# Tuning an antibody against a bacterial thioredoxin family protein

The target, a thioredoxin family protein from a Bacillota bacterium: MPHEEARQSDVLTLTTENFDELAVRSPIPVLVEFGAPWCADCRRLDAAVGALAVRYRGTVRFGRVDVEREPKLAVLCGAGGLPSVLLMQKGRMYAHVGGALPLPHYERLLDRLLSGKPAGGRE

The starting antibody Fv, numbered sequentially along each chain (H: marks heavy, L: light, and unprefixed residues are the target's): VH: EVKLVESGGGLVQPGGSLRLSCATSGFTISYHYMAWVRQPPGKALEWLAFIRPGTKSSTTDYSASVKGRFTISRDNSQSILYLQMNTLRAEDSATYYCARDKNFQPFYVYWGQGTLVTVSA VL: QVLMTQTPLSLPVSLGDQASISCRSSQSLLDFFDVNQLEWYLQKPGQSPKLLIYKASNRFSGVPDRFSGSGSGTDFTLKISRVEAEDLGVYYCFQSLESPFTFGGGTKLEIK

Modelled complex:
């Protein structure tokens, strides 16, 4: 089995310093995972996000925020509970998905994001 | 504490220009949707323009009523939002508010007190 | 542009009454995640607008539970279960789905 590091290399570490360039101004949609090292359910979500990052390479950008290291960024994004996933496109945060859900749930969300135009798509 | 304070309103003749300022504190202005909203006396709120989050350059959009005449901009280093208003008309007379988003979403939680603009011959 | 129509324009009430305000949009306000991008604001006399409800039904922090938002797609309702004096003012719906964003025409809640 490949090590978790191989999947993790496709997931960017997001910080207050790089969030604008990597997420807000991303030319493609961004999935932002919020977690912490002490959070057991976050580790399950980490695995799902790693798999998604391989599957959607080049079409969706994946980032991870450690809320212990970046508490102000977590507040700025409205990340309330852990783990959670936010989807961002063109500087706007859409879906806020709490908990660690099965991989197919995120695939349906991403496929909907990529295949559909939001009603405010020019936003 | 998040604060927004508008200034620069006043009396101006039709065809004139005016620049409104919104001084901000308690947050990093470049991480937020910010907007200008106006209200003619006794009338409804009208959304005018927004500027998207962004530290270097940000995209904007405008209502049809002001597009081409008004320009929203901001100075991230001074934490000031601006509205440059050109070719003013009597129907531009209103109280002008600046407003800030919740969290990367273009609806507004924090508002200034407003500044009055009167366009009159 | 999305047109927002509020009814009624004026809603006279007695304190303690239930109030109901309607907002209709010219197109669905559901985004591609089936979330309604509709807000409610209250503007009290002489004050700036204040957020009451976001995404059609979520009360903003500090908003009393006598306020509730409901509806989906093109039809939305704000209800106040027992009107208090501090609730008087003008209520606006706002679509945040697509720019240019738009407010409804307002509903003035006032004493009979």
């Amino acid at each position: 089995m490949p090590h978790e590091e191989a999947r993790q290399s496709d997931v960017l570490t997001l910080t207050t310093e790089n969030f604008d360039e990597l997420a807000v101004r991303s030319p493609i949609p961004v999935l932002v995972e919020f977690g912490a090292p002490w959070c057991a359910d976050c580790r399950r979500l980490d695995a799902a996000v790693g798999a998604l990052a391989v599957r959607y390479r080049g079409t969706v950008r994946f980032g991870r925020v450690d809320v212990e290291r970046e508490p102000k960024l977590a507040v700025l994004c409205g990340a309330g509970g852990l783990p959670s996933v936010l989807l961002m496109q063109k500087g706007r945060m859409y879906a806020h998905v709490g908990g660690a859900l099965p991989l197919p749930h995120y695939e349906r969300l991403l496929d909907r994001l990529l295949s559909g135009k939001p009603a405010g798509g020019r936003e | 504490e998040v604060k927004l304070v508008e200034s620069g309103g006043g009396l101006v003749q039709p065809g004139g220009s005016l620049r409104l300022s919104c001084a901000t504190s308690g947050f990093t202005i470049s991480y937020h949707y910010m907007a200008w909203v106006r209200q003619p006396p006794g009338k409804a709120l009208e959304w005018l323009a927004f500027i998207r989050p962004g530290t270097k350059s940000s995209t904007t959009d405008y209502s049809a009523s002001v597009k081409g005449r008004f320009t929203i901009s901001r100075d991230n280093s001074q934490s000031i939002l601006y509205l440059q208003m050109n070719t003013l008309r009597a129907e531009d007379s209103a109280t002008y508010y600046c407003a800030r988003d919740k969290n990367f979403q273009p609806f507004y939680v924090y508002w200034g007190q407003g500044t009055l603009v009167t366009v009159s011959a | 542009q999305v047109l927002m129509t509020q009814t009624p324009l004026s809603l006279p009430v007695s304190l303690g009454d239930q109030a109901s305000i309607s907002c209709r949009s010219s197109q669905s306000l559901l985004d591609f995640f089936d979330v309604n991008q509709l807000e409610w604001y209250l503007q009290k006399p002489g004050q700036s607008p204040k957020l009451l409800i976001y995404k059609a039904s979520n009360r903003f922090s500090g908003v009393p539970d006598r306020f509730s938002g409901s509806g989906s797609g093109t039809d939305f309702t704000l209800k106040i279960s027992r009107v208090e004096a501090e609730d008087l003012g003008v209520y606006y719906c706002f679509q945040s789905l697509e720019s240019p964003f738009t407010f409804g025409g307002g509903t003035k809640l006032e004493i009979k």

All structures and outcomes here are computed predictions, with no experiments behind them.

Variant 1. H:T55S changed a CDR-H2 threonine that rested against Asp20 and hydrogen-bonded to it through both backbone and side chain. Computed binding went up, making this the current lead. Serine kept both bonds and gave up the packing, which suggested that the hydroxyl was useful here and the methyl group dispensable.

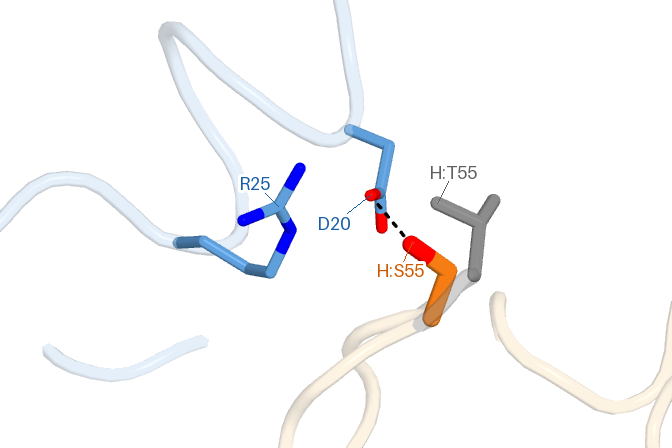
H:T55S near Asp20 and Arg25, with the old side chain gray, the new one orange and target residues blue. Dashes in these pictures mark polar contacts in a single prediction; the discussion ignores those that don't recur across predictions.

Variant 2. H:S57G removed a CDR-H2 side chain that had no consistent contact with the target. It was predicted to impair binding severely, and no reliable complex emerged. The contacts did not explain this, though glycine may have loosened the loop that reached Asp20.

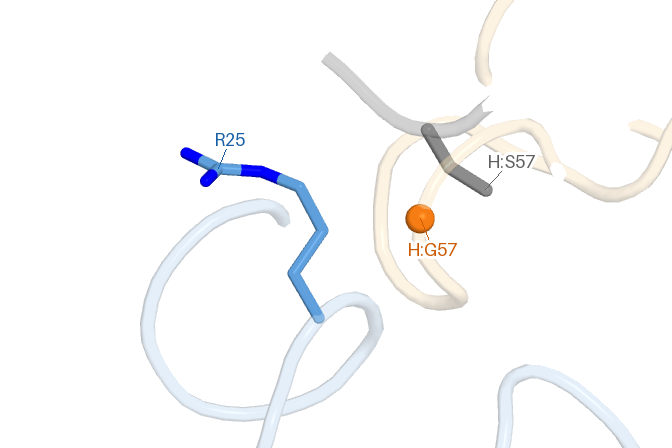
H:S57G near Arg25, overlaid on the lead's pose.

Variant 3. This combined H:P53L, H:F104D, L:Q27Y and L:F32D. H:Phe104 sat among Phe19, Val24, Leu76 and Met88, while L:Phe32 lay against Leu113 and Lys117 through Ala119. H:Pro53 grazed Val24 and Gly91, and L:Gln27 grazed Gly120. Computed binding fell steeply, leaving the pose uncertain. Putting charges into two largely nonpolar sites was the likeliest cause, although no change was tested alone.

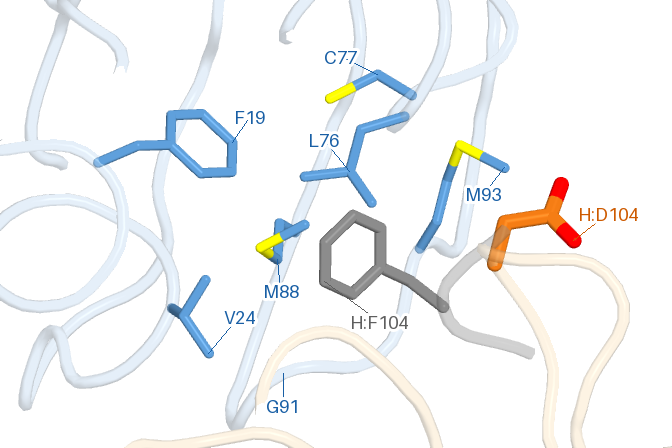
H:F104D among Phe19, Val24, Leu76 and Met88, overlaid on the lead's pose.

Variant 4. Next came H:Y33G, H:K56E, L:F33L and L:D34G. H:Tyr33 touched Arg92, and H:Lys56 lay beside the similarly charged Arg25. L:Phe33 contacted Leu87, Tyr94, Ala95, Leu109 and Leu113, and L:Asp34 formed a salt bridge with Arg112. The set was predicted to impair binding greatly, with no dependable pose. Any gain from placing an acid near Arg25 was probably outweighed by losing two rings and a salt bridge.

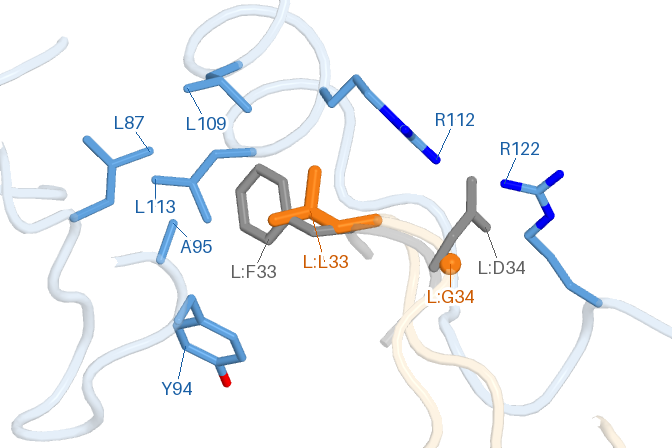
L:F33L and L:D34G near Tyr94, Leu109 and Arg112, overlaid on the lead's pose.

Variant 5. H:Y31F, H:P53V, H:P106I and L:D34G were tried together. H:Tyr31 covered Asp20, Val24 and Leu76, H:Pro53 brushed Val24 and Gly91, H:Pro106 leaned on Arg92, and L:Asp34 paired with Arg112. Computed binding dropped sharply, and the antibody had no clear placement. Prolines restrict the backbone, so replacing two may have disturbed the loops, on top of removing the acid.

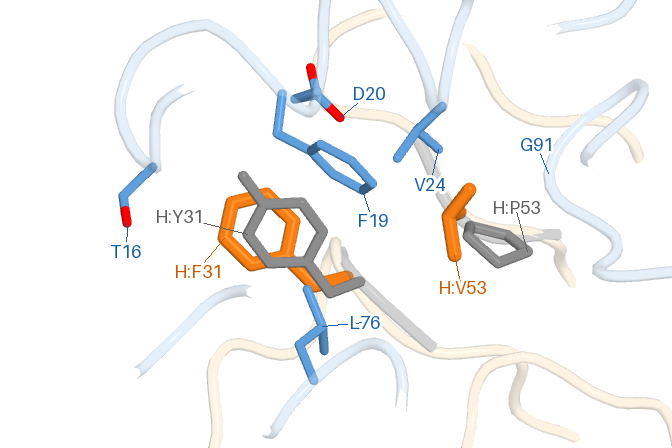
H:Y31F and H:P53V near Asp20, Val24 and Leu76, overlaid on the lead's pose.

Variant 6. The changes were H:P53I, H:P106E, L:F32D and L:S96E. H:Pro53 sat lightly on Val24 and Gly91, H:Pro106 and the L:Ser96 backbone met Arg92, and L:Phe32 covered Leu113 and Pro118. A large drop in computed binding followed, without a trustworthy pose. Acids near Arg92 could in principle pair with it, but these may have been badly positioned, and the variant also sacrificed an aromatic contact.

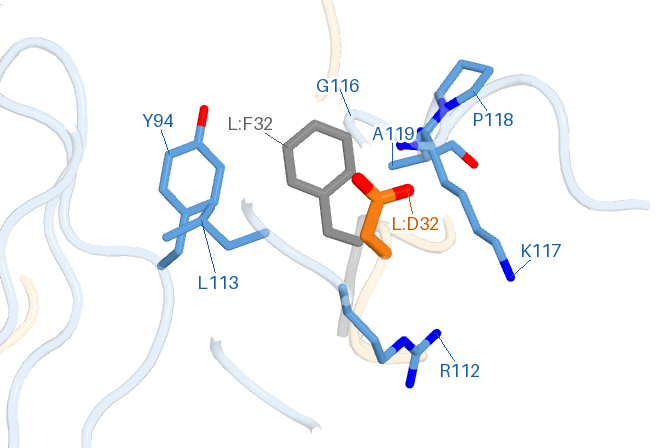
L:F32D near Leu113, Lys117 and Pro118, overlaid on the lead's pose.

Variant 7. H:Y31M replaced the ring lying on Asp20, Val24 and Leu76. H:N103H replaced a CDR-H3 asparagine that touched Cys77 and hydrogen-bonded to the Leu76 backbone. The pair was predicted to improve binding and became the current lead. Methionine retained the tyrosine's neighbors, while histidine added a bond to the Val75 backbone and contact with Gly78. That broader fit made histidine the likelier contributor, though this variant could not separate the two.

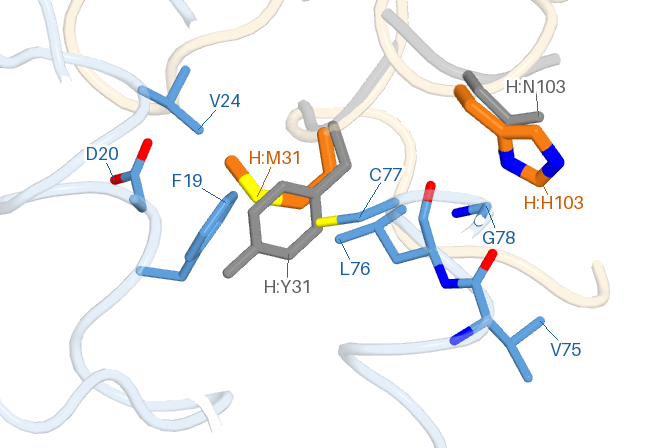
H:N103H and H:Y31M beside Asp20, Val24 and Val75 through Gly78.

Variant 8. H:P53V altered the proline skimming Val24 and Gly91, and H:F104N replaced the ring nestled among Phe19, Val24, Leu76, Met88 and Met93. Computed binding went far down, and no convincing pose remained. Like aspartate, asparagine seemed too small and polar for this pocket, but both had been tried alongside a change to H:Pro53.

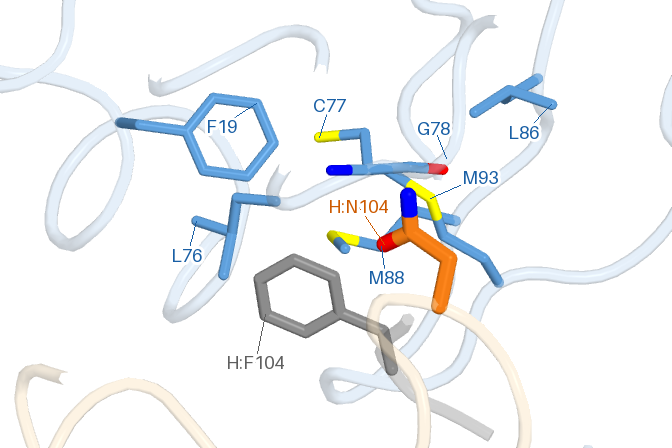
H:F104N among Phe19, Leu76, Met88 and Met93, overlaid on the lead's pose.

Variant 9. This one carried H:G54E, H:S55R, L:D34F and L:S96G. H:Gly54 lay near Asp20, Val24 and Arg25, H:Ser55 bonded to Asp20, L:Asp34 paired with Arg112, and the L:Ser96 backbone bonded to Arg92. Together they were predicted to impair binding badly, leaving no settled complex. Two long side chains may have crowded the CDR-H2 turn, and phenylalanine could not supply a salt bridge.

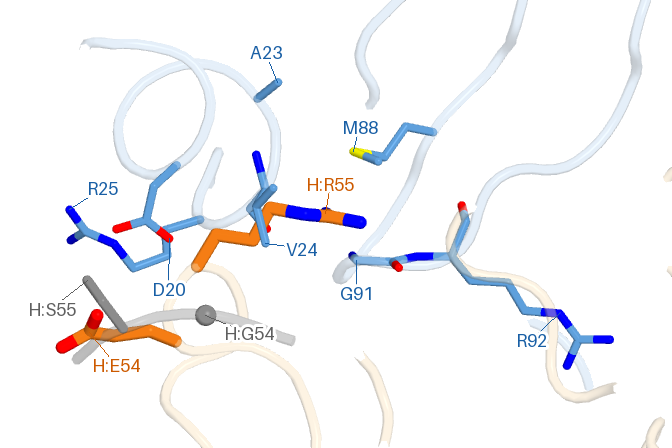
H:S55R and H:G54E near Asp20, Val24 and Arg25, overlaid on the lead's pose.

Variant 10. H:P106L and L:L97P both changed neighbors of Arg92, which H:Pro106 touched and the L:Leu97 backbone hydrogen-bonded. Computed binding went down. The new leucine still met Arg92, but the new proline lost the bond, perhaps by reshaping CDR-L3. Some light-chain packing on Leu113 and Lys117 also disappeared, and added heavy-chain contacts apparently did not compensate.

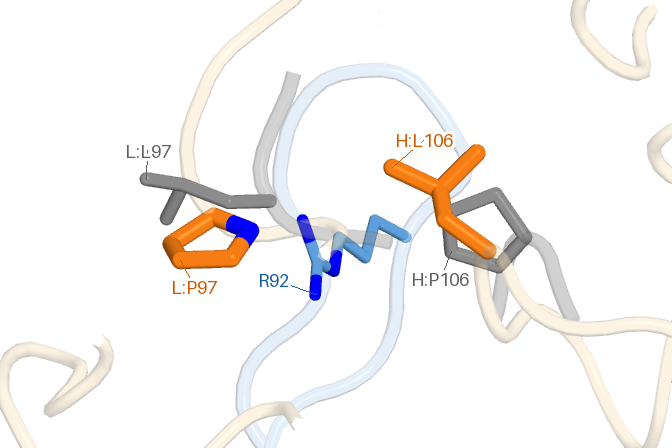
L:L97P and H:P106L beside Arg92.

Variant 11. H:Y33D, L:F32Y, L:F33M and L:E98L came as a group. H:Tyr33 lay on Gly91 and Arg92, the two phenylalanines covered the surface around Tyr94 and Leu113, and L:Glu98 just reached Arg122. The prediction was for greatly impaired binding, with an unresolved pose. Losing the ring at H:33 was a plausible cause, but the other changes could not be excluded.

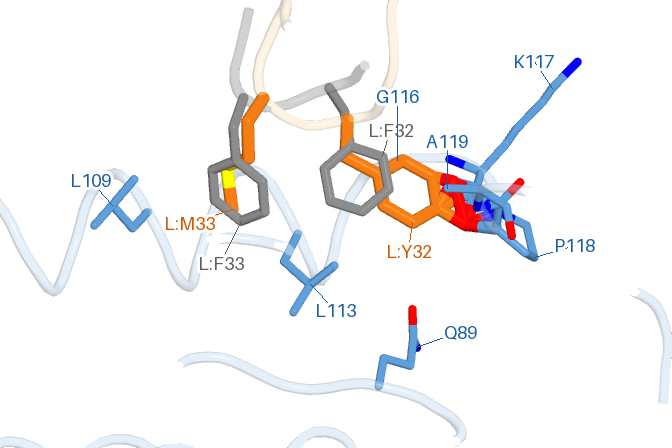
L:F32Y and L:F33M near Leu109, Leu113, Lys117 and Pro118.

Variant 12. H:H103L alone replaced the histidine that bonded to the Val75 and Leu76 backbone and touched Cys77 and Gly78. Computed binding fell a long way. Leucine contacted only Leu76, and H:Arg52 lost its bond to the Lys90 backbone. This stretch of exposed backbone appeared to need a hydrogen-bonding partner, which leucine's side chain could not be.

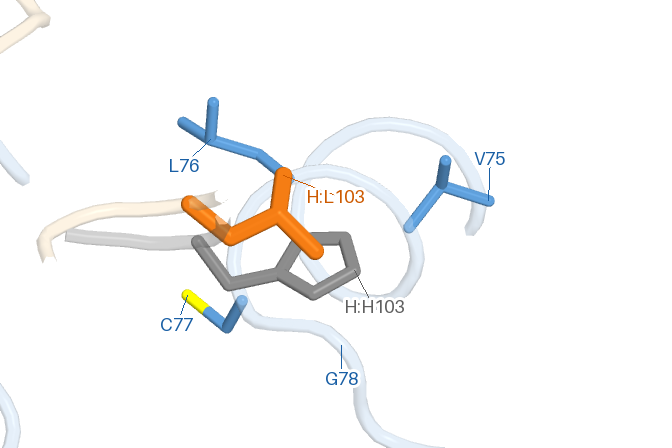
H:H103L beside Val75, Leu76, Cys77 and Gly78.

Variant 13. H:M31Y and H:S55T restored two starting residues next to Asp20, joined by L:F33L and L:S99P. L:Phe33 had spanned the patch from Leu87 to Leu113, while L:Ser99 grazed Arg122. This mix was predicted to impair binding. Tyrosine bonded to the Thr16 backbone, but leucine reached only Tyr94, Ala95 and Leu109, and L:Phe32 slipped off Lys117 and Pro118. Thinner packing may have contributed, as may the return to threonine, which had fared worse than serine before.

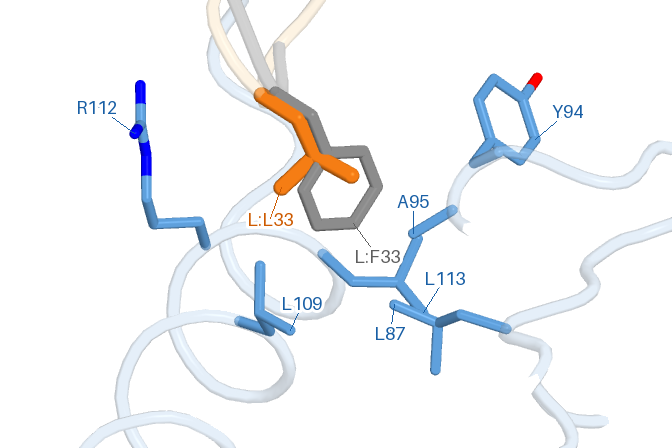
L:F33L near Tyr94, Ala95, Leu109 and Leu113.

Variant 14. H:Y33F, H:Q105N, L:F33L and L:Q37D were introduced together. H:Tyr33 rested on Gly91 and Arg92, H:Gln105 brushed Met93, L:Phe33 covered the Tyr94 patch, and L:Gln37 hydrogen-bonded to Arg92. Computed binding rose, and this became the current lead. Aspartate formed a salt bridge with Arg92, the most plausible source of the gain, although it was never isolated. H:Phe33 and H:Asn105 kept their predecessors' contacts, and H:Met31 and H:Pro53 gained packing. L:Leu33 touched only Tyr94 and Arg112, so it may simply have been tolerated.

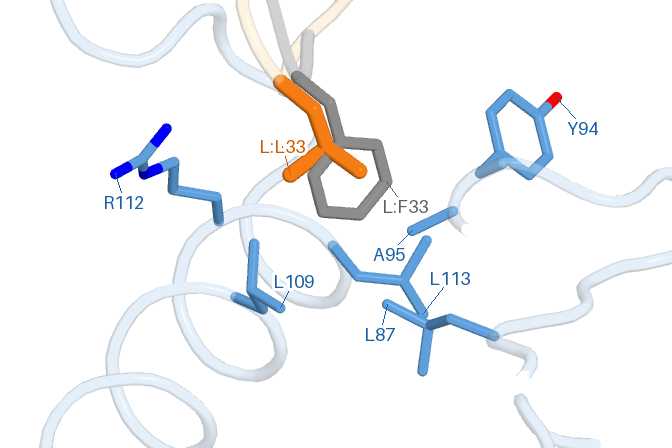
L:F33L near Tyr94, Leu109, Arg112 and Leu113.

Variant 15. H:G54S added a side chain close to Asp20, Val24 and Arg25, and L:S28D changed a serine that skimmed Glu123. The two were predicted to impair binding strongly, and no firm pose was found. The turn may have required glycine's flexibility, or the new aspartate may have repelled Glu123.

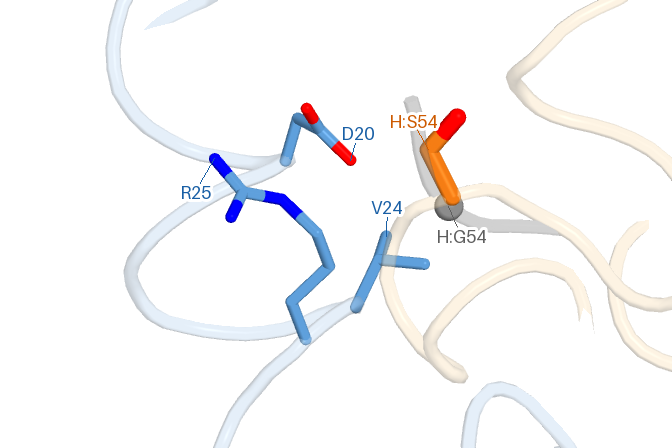
H:G54S near Asp20, Val24 and Arg25, overlaid on the lead's pose.

Variant 16. Here the changes were H:F33H, H:K56R, L:D31Y and L:L97M. H:Phe33 lay on Gly91 and Arg92, H:Lys56 touched Arg25, L:Asp31 grazed Tyr94 and Pro118, and the L:Leu97 backbone bonded to Arg92. Down went computed binding. Tyrosine settled against Tyr94 and methionine kept the backbone bond, but histidine lost Gly91 and H:Arg52 released Lys90. These losses, along with the new arginine's positive charge close to Arg25, probably outweighed the added packing.

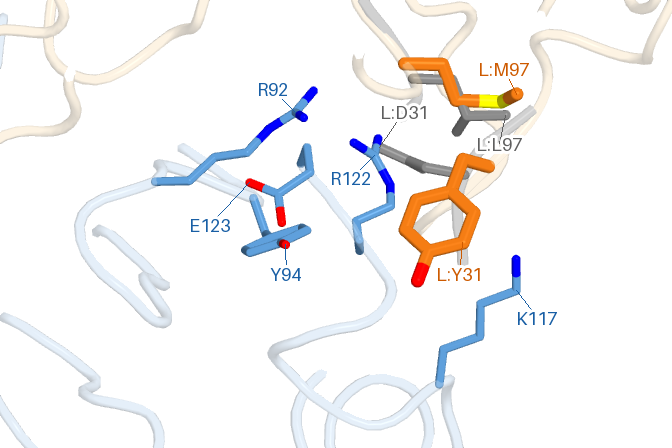
L:D31Y and L:L97M near Arg92 and Tyr94.

Variant 17. H:H103N restored the starting asparagine where histidine bonded to the Leu76 backbone and lay against Cys77 and Gly78. Computed binding went down sharply. Asparagine touched Met93 instead, and H:Pro53 lost its packing, while H:Arg52 gained a salt bridge to Glu123. With the leucine result, this suggested that histidine's ring shape and hydrogen bonding both mattered.

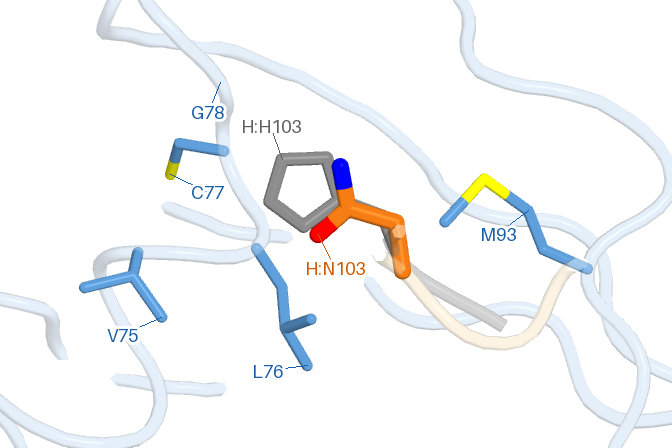
H:H103N near Leu76, Cys77, Gly78 and Met93.

Variant 14 was the best design overall, with a confidently modelled interface and far better predicted binding than the start. It carried H:Y31M, H:Y33F, H:T55S, H:N103H, H:Q105N, L:F33L and L:Q37D.

Its sequence: VH: EVKLVESGGGLVQPGGSLRLSCATSGFTISMHFMAWVRQPPGKALEWLAFIRPGSKSSTTDYSASVKGRFTISRDNSQSILYLQMNTLRAEDSATYYCARDKHFNPFYVYWGQGTLVTVSA VL: QVLMTQTPLSLPVSLGDQASISCRSSQSLLDFLDVNDLEWYLQKPGQSPKLLIYKASNRFSGVPDRFSGSGSGTDFTLKISRVEAEDLGVYYCFQSLESPFTFGGGTKLEIK

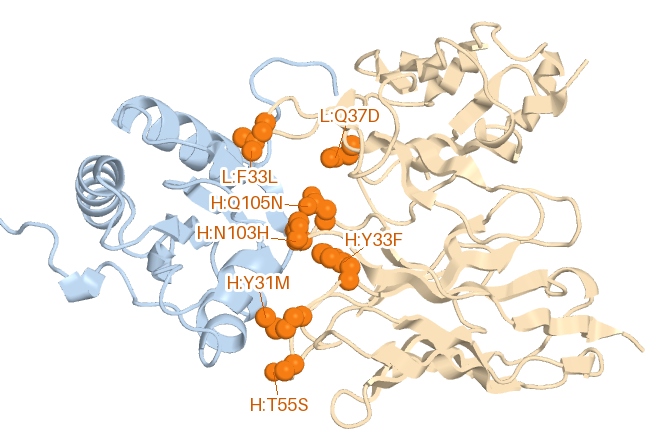
The final complex, with the target pale blue, the antibody pale orange and side chains that differ from the start shown as orange spheres.

Against this target, the predictions favored a large hydrophobic ring at H:104, set among Phe19, Val24, Leu76 and Met88 with its backbone bonded to Met93. Single changes gave the clearest support to histidine at H:103, against the Leu76 backbone, and serine at H:55, beside Asp20. Combined changes pointed to surrounding Arg92 with an acid at L:37, an aromatic ring at H:33, proline at H:106 and backbone bonds from L:96 and L:97. Methionine at H:31 and phenylalanine at L:32 supplied further nonpolar contact.

The predictions argued against small polar or charged replacements for the rings at H:104, H:33 and L:32, and against glycine at H:57. They also favored leaving H:Pro53, H:Gly54 and L:Asp34 in place, though those were only ever changed in combination.